# Side-chain chemistry of a minibinder against a Paenibacillus YutD family protein

A surface that mixes charged, aromatic and aliphatic side chains poses a chemical problem: a binder must cover the nonpolar groups without stripping polar ones of water and leaving them unpaired. The target, a YutD family protein from Paenibacillus, presented such a surface to an 86-residue helical minibinder.

Target sequence: MIQIGGRTYELIQNYKNAWDAEAFKQRYSEVLDRYDYILGDWGYEKLRLKGFLRDNHPKANRDTAFSGITDYINEYCNFGCAYFVLQKTKDARDNKEHKEPREQKGSSKASASPSPENASEQL

Starting binder sequence: GKSIRELAQEIIDIFRKNFPNDPEAQRVIERLERVRDMGPYYARYAPYDGERFLNDKGADGKLPSSKIAEIILDKLDELMDLALNQ

Predicted starting complex, target first:
Amino acid sequence: MIQIGGRTYELIQNYKNAWDAEAFKQRYSEVLDRYDYILGDWGYEKLRLKGFLRDNHPKANRDTAFSGITDYINEYCNFGCAYFVLQKTKDARDNKEHKEPREQKGSSKASASPSPENASEQL
Amino acid sequence: GKSIRELAQEIIDIFRKNFPNDPEAQRVIERLERVRDMGPYYARYAPYDGERFLNDKGADGKLPSSKIAEIILDKLDELMDLALNQ
Repeated sequence: MIQIGGRTYELIQNYKNAWDAEAFKQRYSEVLDRYDYILGDWGYEKLRLKGFLRDNHPKANRDTAFSGITDYINEYCNFGCAYFVLQKTKDARDNKEHKEPREQKGSSKASASPSPENASEQL
Repeated sequence: GKSIRELAQEIIDIFRKNFPNDPEAQRVIERLERVRDMGPYYARYAPYDGERFLNDKGADGKLPSSKIAEIILDKLDELMDLALNQ
């Protein structure tokens, strides 16, 4: 389970030990948030990242859909290059609602709630 | 629908406005100009180069805004779709 940019990913392929968490964090950007999969390849000197959409995505086409990933690797990666594939495991909307409150209210408040018992407005 | 020529020009204009002094952006612009002028055979190379450029700028903290990046990516996806349906 990999978490970055408020997203959660699962490493579903790791060819020739390509996965490198520090390199991935250095090359990740919010541009990749729109994709369902991320391919990372070492076909050149530096890690390159490219996103792919799930095959049934309305905007998917042969080069952006996940089913096209093998053709992409064969055309754009050095022969036999190491690569890895991540799959997004969580909806971005759910991620947004997972805001953590700063509720360290805890005990610091003495829990002696103010007493609004003043029904003194009696009159 | 937009033609491939019109869409390529729109993307070029956005790149010129938002990345005026960037040599990497100029290379993407040149590929888009080939798509505009020479037809769809070149179309599948330009979207890939554009996506990589935007991701690299995002990783370097140099995107002008995430909204502009999304607009460019949507147009690049549409350009690819038009080219692959030829």

All structures and outcomes reported here were computed predictions, plausible but untested by experiment. Each design carried one substitution in the template, meaning the best binder up to that point, and was compared with it.

## Helix 1, helices 3 and 4, and the connecting loop

With p.Ile4Leu in helix 1, predicted affinity sank below that of the template, the starting binder. The substitution moved a side-chain branch while preserving size and hydrophobicity. Neither binder could be placed reliably on the target, so no contact explained the decline.

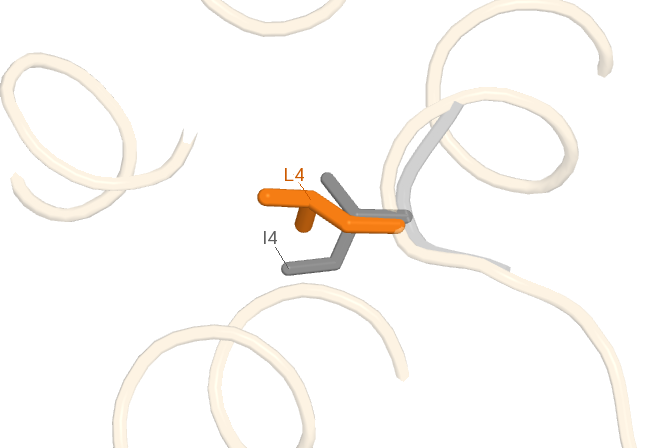
The p.Ile4Leu site with the old binder laid onto the new pose, the old side chain gray and the new one orange; target residues, blue elsewhere, are too distant to be drawn. These views use one predicted model apiece and draw its polar contacts as dashes; some don't hold up in repeat predictions, and the text doesn't count them.

Taken alone, p.Ala69Glu in helix 4 was expected to give looser binding than the template. It exchanged a small, helix-favoring side chain for a longer acidic one, but the binding mode stayed uncertain and the cause unresolved.

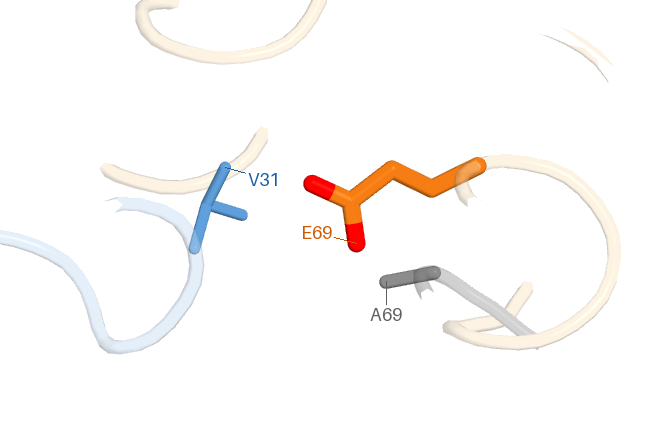
The p.Ala69Glu substitution with target Val31.

For p.Asp56Gln in helix 3, the prediction was a setback. A neutral amide replaced a carboxylate, and neither had a dependable placement from which to identify a partner.

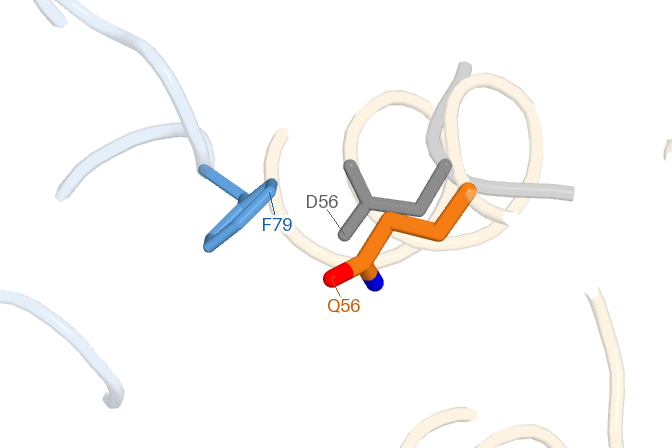
The p.Asp56Gln substitution with target Phe79, the old binder laid onto the new pose.

The p.Glu70His design, altered in helix 4, was modelled to bind about as well as the template. Trading an acid for an imidazole ring left the binder's orientation unsettled, and Glu70 was retained.

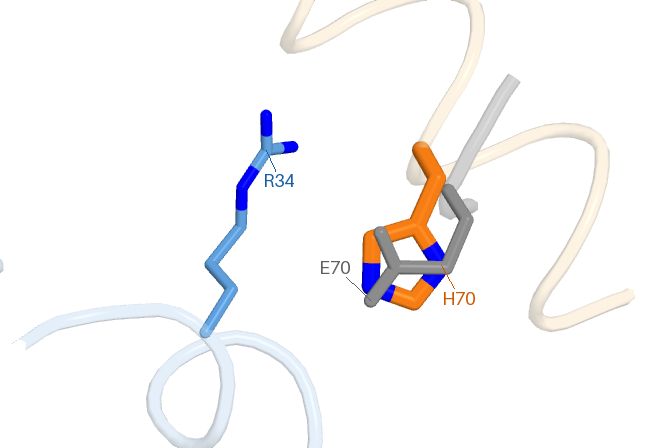
The p.Glu70His substitution with target Arg34.

Introducing p.Leu63Tyr into the loop between helices 3 and 4 lowered predicted binding. The larger, more polar side chain produced no well-defined complex to interpret, and the starting binder remained the template.

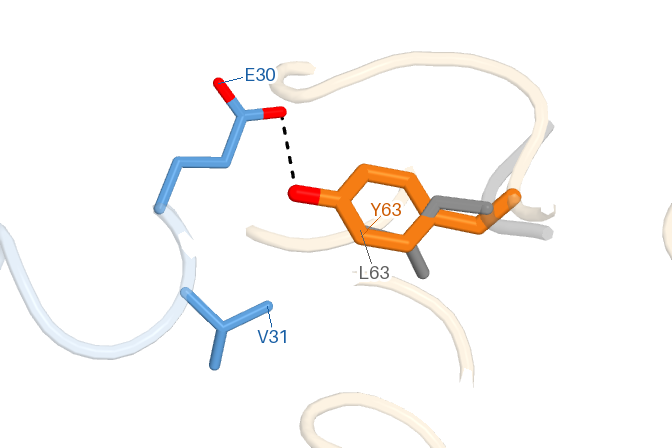
The p.Leu63Tyr substitution with target Glu30 and Val31.

## Along helix 3

The computed expectation was that p.Pro47Leu strengthened binding. The binder now adopted a credible pose, in which Leu47 only grazed target Asp63 and Thr64. Proline lacks the backbone amide hydrogen used in helical hydrogen bonding, so the gain may have come from a more regular helix 3 rather than from that marginal contact. This design became the template.

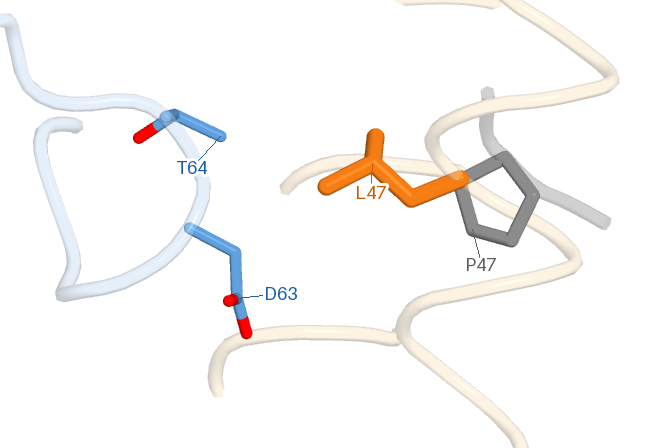
The p.Pro47Leu substitution with target Asp63 and Thr64.

The modelled affinity of the p.Tyr45Phe design stayed level with the template. Binder Tyr45 had hydrogen-bonded to target Glu75 and rested against target Tyr76. Phenylalanine kept the ring contact but lost the bond, while binder Asp49 gained a hydrogen bond to target Tyr76. The hydroxyl appeared dispensable, or its loss was compensated, and the substitution was not adopted.

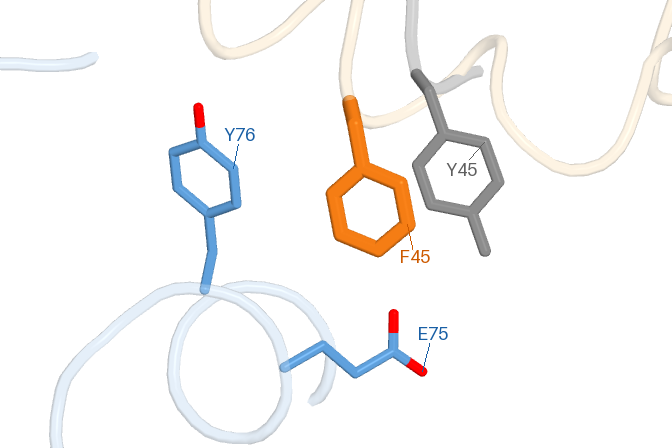
The p.Tyr45Phe substitution with target Glu75 and Tyr76.

On its own, p.Leu54Arg was predicted to make binding far weaker. Binder Leu54 had made only glancing contact with target Val31, yet with arginine the complex was no longer reliably defined. A long, charged side chain may have been incompatible with these nonpolar surroundings or with the binder's own packing.

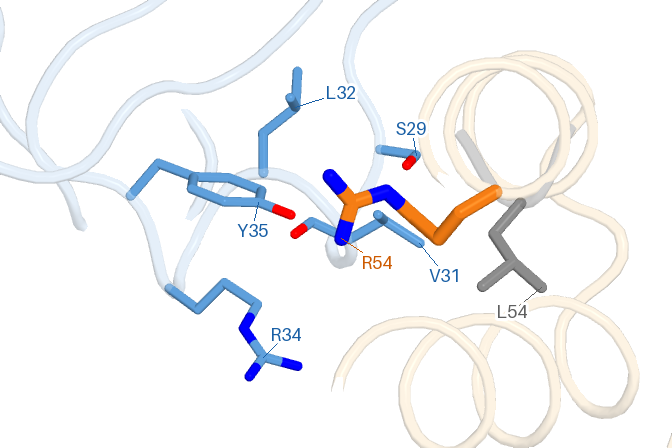
The p.Leu54Arg variant laid onto the earlier design's pose, with target Ser29, Val31, Leu32, Arg34 and Tyr35.

For p.Arg52Tyr, the prediction was a large improvement. Binder Arg52 had lain against target Arg48, bringing two positive charges together. Tyrosine instead nestled among target Arg48, Leu49, Lys50, Tyr72 and Tyr76 and hydrogen-bonded to target Asp41 and Tyr72. Binder Asp49 also gained a hydrogen bond to target Tyr76. A neutral ring with a polar tip probably suited this site because it relieved repulsion, covered nonpolar surface and paired with nearby polar groups. The substitution was carried forward.

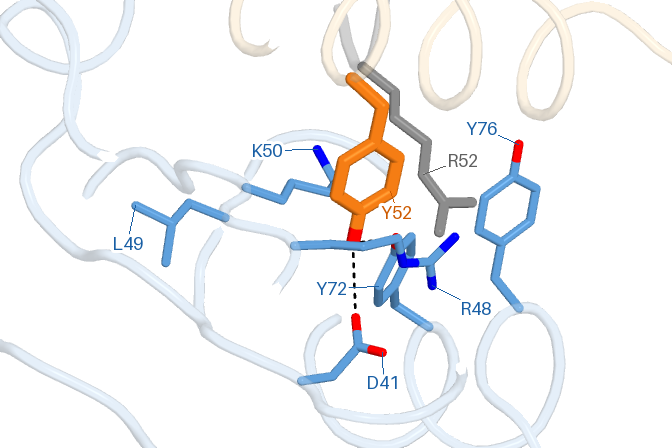
The p.Arg52Tyr substitution with target Asp41, Arg48, Leu49, Lys50, Tyr72 and Tyr76.

## The target loop around Asp63

The p.Met80Leu design, altered in helix 4, was modelled to bind better. Binder Met80 had leaned on target Asp63, whereas leucine only skimmed target Asn61, Asp63 and Thr64. Binder Tyr48 meanwhile gave up its packing against Asp63 and moved its hydrogen bond to that residue's backbone. The shorter, less flexible leucine may have let this loop sit more comfortably against the binder. The design became the template.

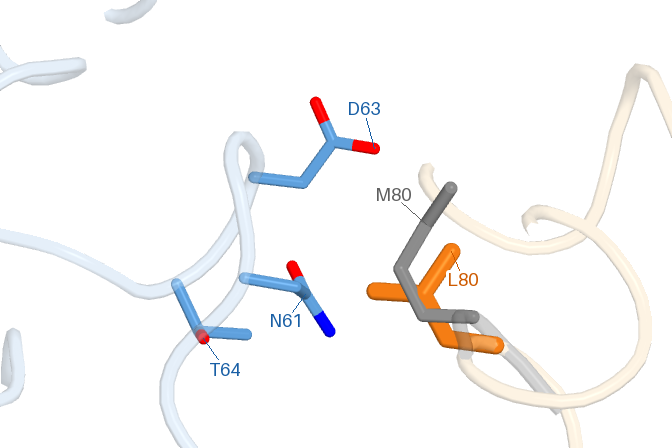
The p.Met80Leu substitution with target Asn61, Asp63 and Thr64.

## The target segment from Gln26 to Leu32

Introducing p.Asn55Gln into helix 3 left predicted binding about the same. Binder Asn55 had hydrogen-bonded to the backbones of target Arg27 and Ser29 and to the Ser29 side chain, while contacting target Val31 and Leu32. Glutamine lost the Ser29 backbone bond and exchanged Val31 for target Leu49. Binder Tyr52, Leu54 and Asp81 also lost interactions with target Leu49, Val31 and Asn61, respectively. The longer amide apparently preserved enough of the network, but Asn55 was kept.

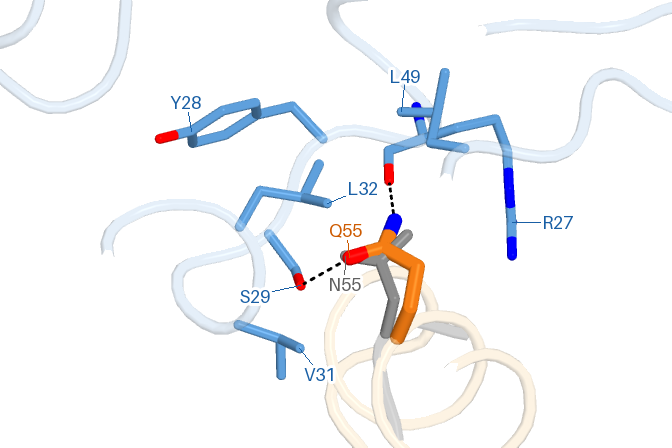
The p.Asn55Gln substitution with target Arg27, Tyr28, Ser29, Val31, Leu32 and Leu49.

The expectation for p.Ala59Phe, also in helix 3, was greatly weakened binding. Binder Ala59 had sat against target Arg27, and phenylalanine reached target Gln26 as well. However, the salt bridge from binder Asp60 to Arg27 disappeared, as did the bond from binder Tyr48 to the target Asp63 backbone. The bulky ring probably displaced polar interactions worth more than the surface it added.

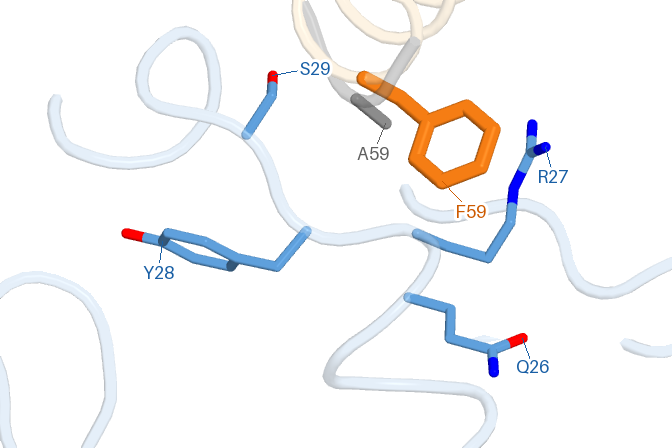
The p.Ala59Phe substitution with target Gln26, Arg27, Tyr28 and Ser29.

With p.Gly58Ala, computed affinity rose above that of the template. Binder Gly58 had just brushed target Ser29, and alanine extended this light contact to target Glu30 and Val31. Because alanine favors helices more than glycine does, a steadier helix 3 may have mattered as much as the added contact. The substitution joined the template.

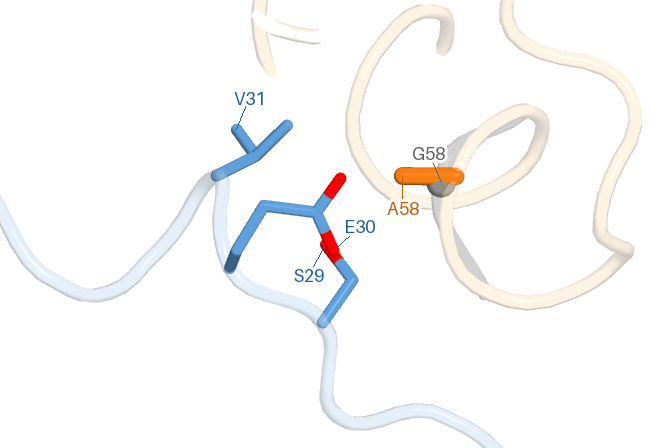
The p.Gly58Ala substitution with target Ser29, Glu30 and Val31.

Taken alone, p.Leu54Phe was expected to loosen binding. Phenylalanine pressed against target Val31 more fully than leucine had, so the contacts did not explain the loss. The rigid ring may have fitted the available space less well.

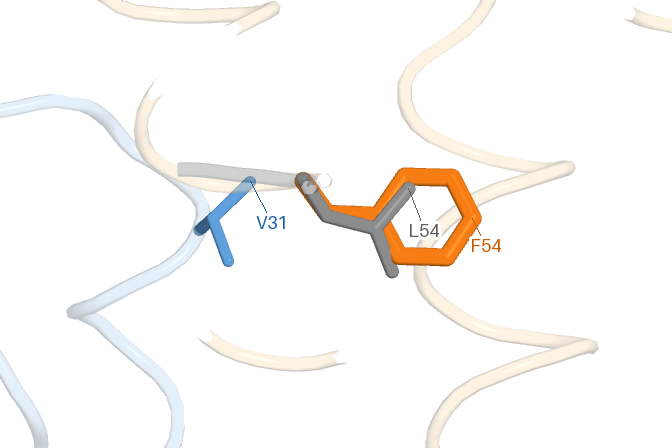
The p.Leu54Phe substitution with target Val31.

## The surface around target Tyr76

For p.Tyr52Asp, the prediction was a large setback. Aspartate touched only target Arg48, giving up the tyrosine's contacts with target Leu49, Lys50, Tyr72 and Tyr76 and its hydrogen bond to Tyr72. Binder Tyr48 lost its bond to the target Asp63 backbone, although binder Leu84 gained contact with target Arg62. Since both a positive and a negative side chain fared much worse than tyrosine, filling this site seemed more important than complementing its charge.

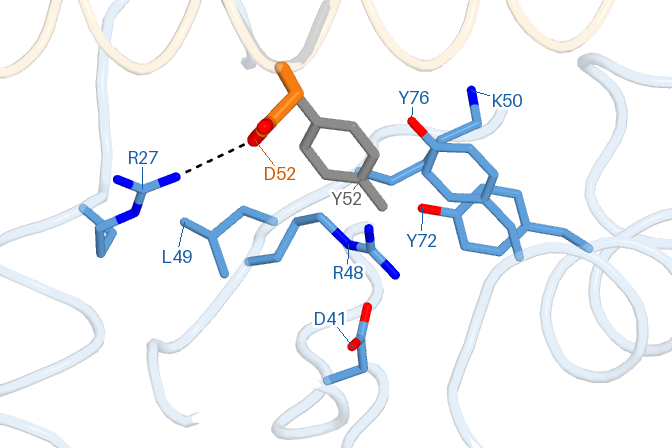
The p.Tyr52Asp substitution with target Arg27, Asp41, Arg48, Leu49, Lys50, Tyr72 and Tyr76.

The p.Asp49Phe design, altered in helix 3, was modelled to bind far worse. Binder Asp49 had hydrogen-bonded to target Tyr76, whereas phenylalanine found no lasting partner, and binder Tyr52 lost its contact with Tyr76 too. The carboxylate may therefore have held the target ring in position for Tyr52.

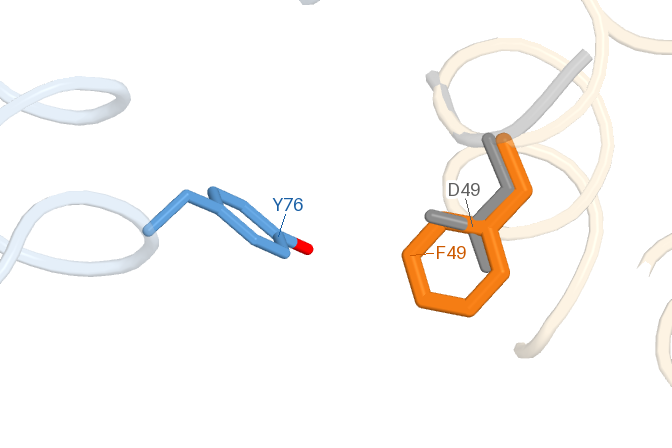
The p.Asp49Phe substitution with target Tyr76.

## Contacts at target Asn61 and Val31

Introducing p.Leu84Met near the end of helix 4 lowered predicted binding. Methionine retained the leucine's contact with target Asn61 and added target Arg62. These contacts did not account for the decline, though ordering a more flexible side chain may have carried a cost.

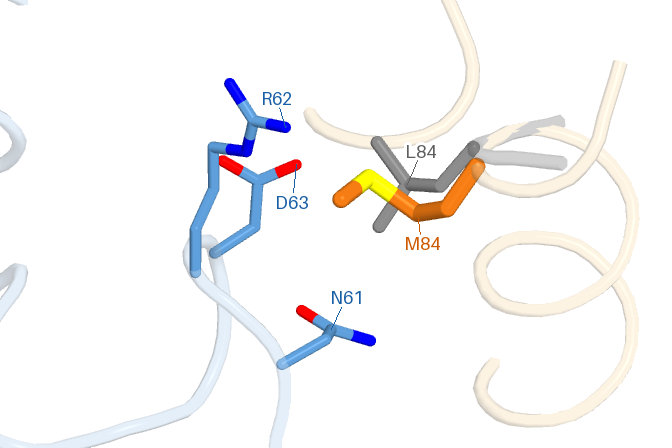
The p.Leu84Met substitution with target Asn61, Arg62 and Asp63.

The computed expectation was that p.Leu54Val greatly weakened binding. Valine sat more closely against target Val31, but neighboring binder Asn55 lost its own Val31 contact and its hydrogen bonds to target Ser29 and the Arg27 backbone, bonding instead to the target Leu49 backbone. Valine branches next to the backbone and suits helices less well than leucine, which may have shifted Asn55.

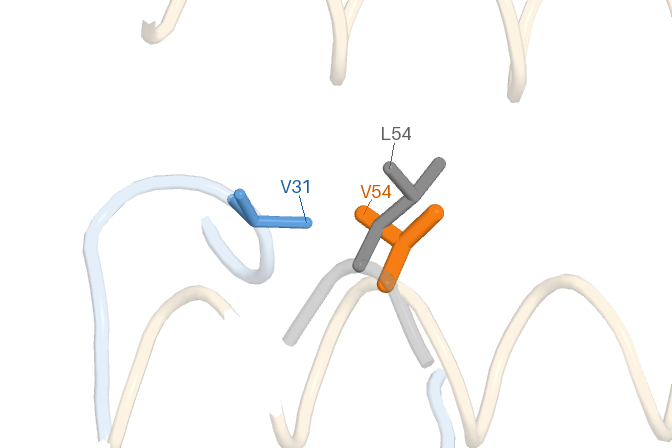
The p.Leu54Val substitution with target Val31.

## The interface as a whole

The best design combined p.Pro47Leu, p.Arg52Tyr, p.Gly58Ala and p.Met80Leu. It had a confidently modelled interface and was predicted to bind far better than the starting binder.

Final binder sequence: GKSIRELAQEIIDIFRKNFPNDPEAQRVIERLERVRDMGPYYARYALYDGEYFLNDKAADGKLPSSKIAEIILDKLDELLDLALNQ

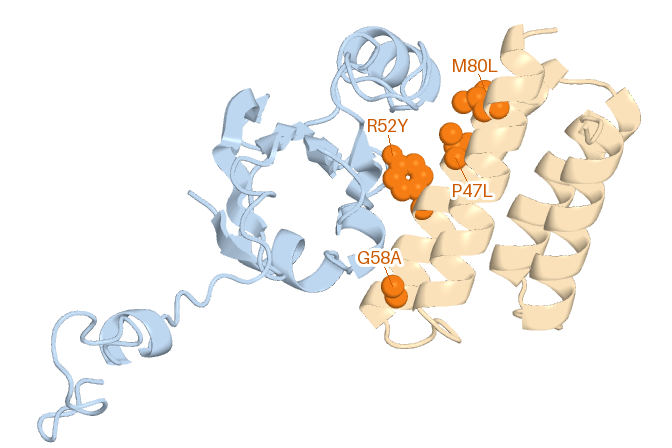
The final complex, with the target pale blue, the binder pale orange and the side chains that differ from the start shown as orange spheres.

The predictions favored an interface centered on binder helix 3. Its Tyr52 and Tyr48 lay against target Lys50, Tyr72 and Tyr76, with binder Asp49 hydrogen-bonded to Tyr76. Binder position 45 accepted tyrosine or phenylalanine, and position 55 accepted either amide for bonding to target Arg27 and Ser29. Helix-compatible residues were preferred around them: leucine at 47 and 54 and alanine at 58 and 59, along with leucine over methionine at 80 and 84 in helix 4.

Modelled salt bridges surrounded this center, joining binder Asp56 and Asp60 to target Arg27, binder Glu51 to target Lys50, binder Asp74 and Asp77 to target Arg34, and binder Arg44 to target Asp63. Most were not tested individually.

The predictions disfavored proline at binder position 47, glycine at 58, a charged side chain at 52, phenylalanine at 49 or 59, and every replacement tried for Leu54. Overall, they favored a well-seated tyrosine and intact polar interactions over added contact alone.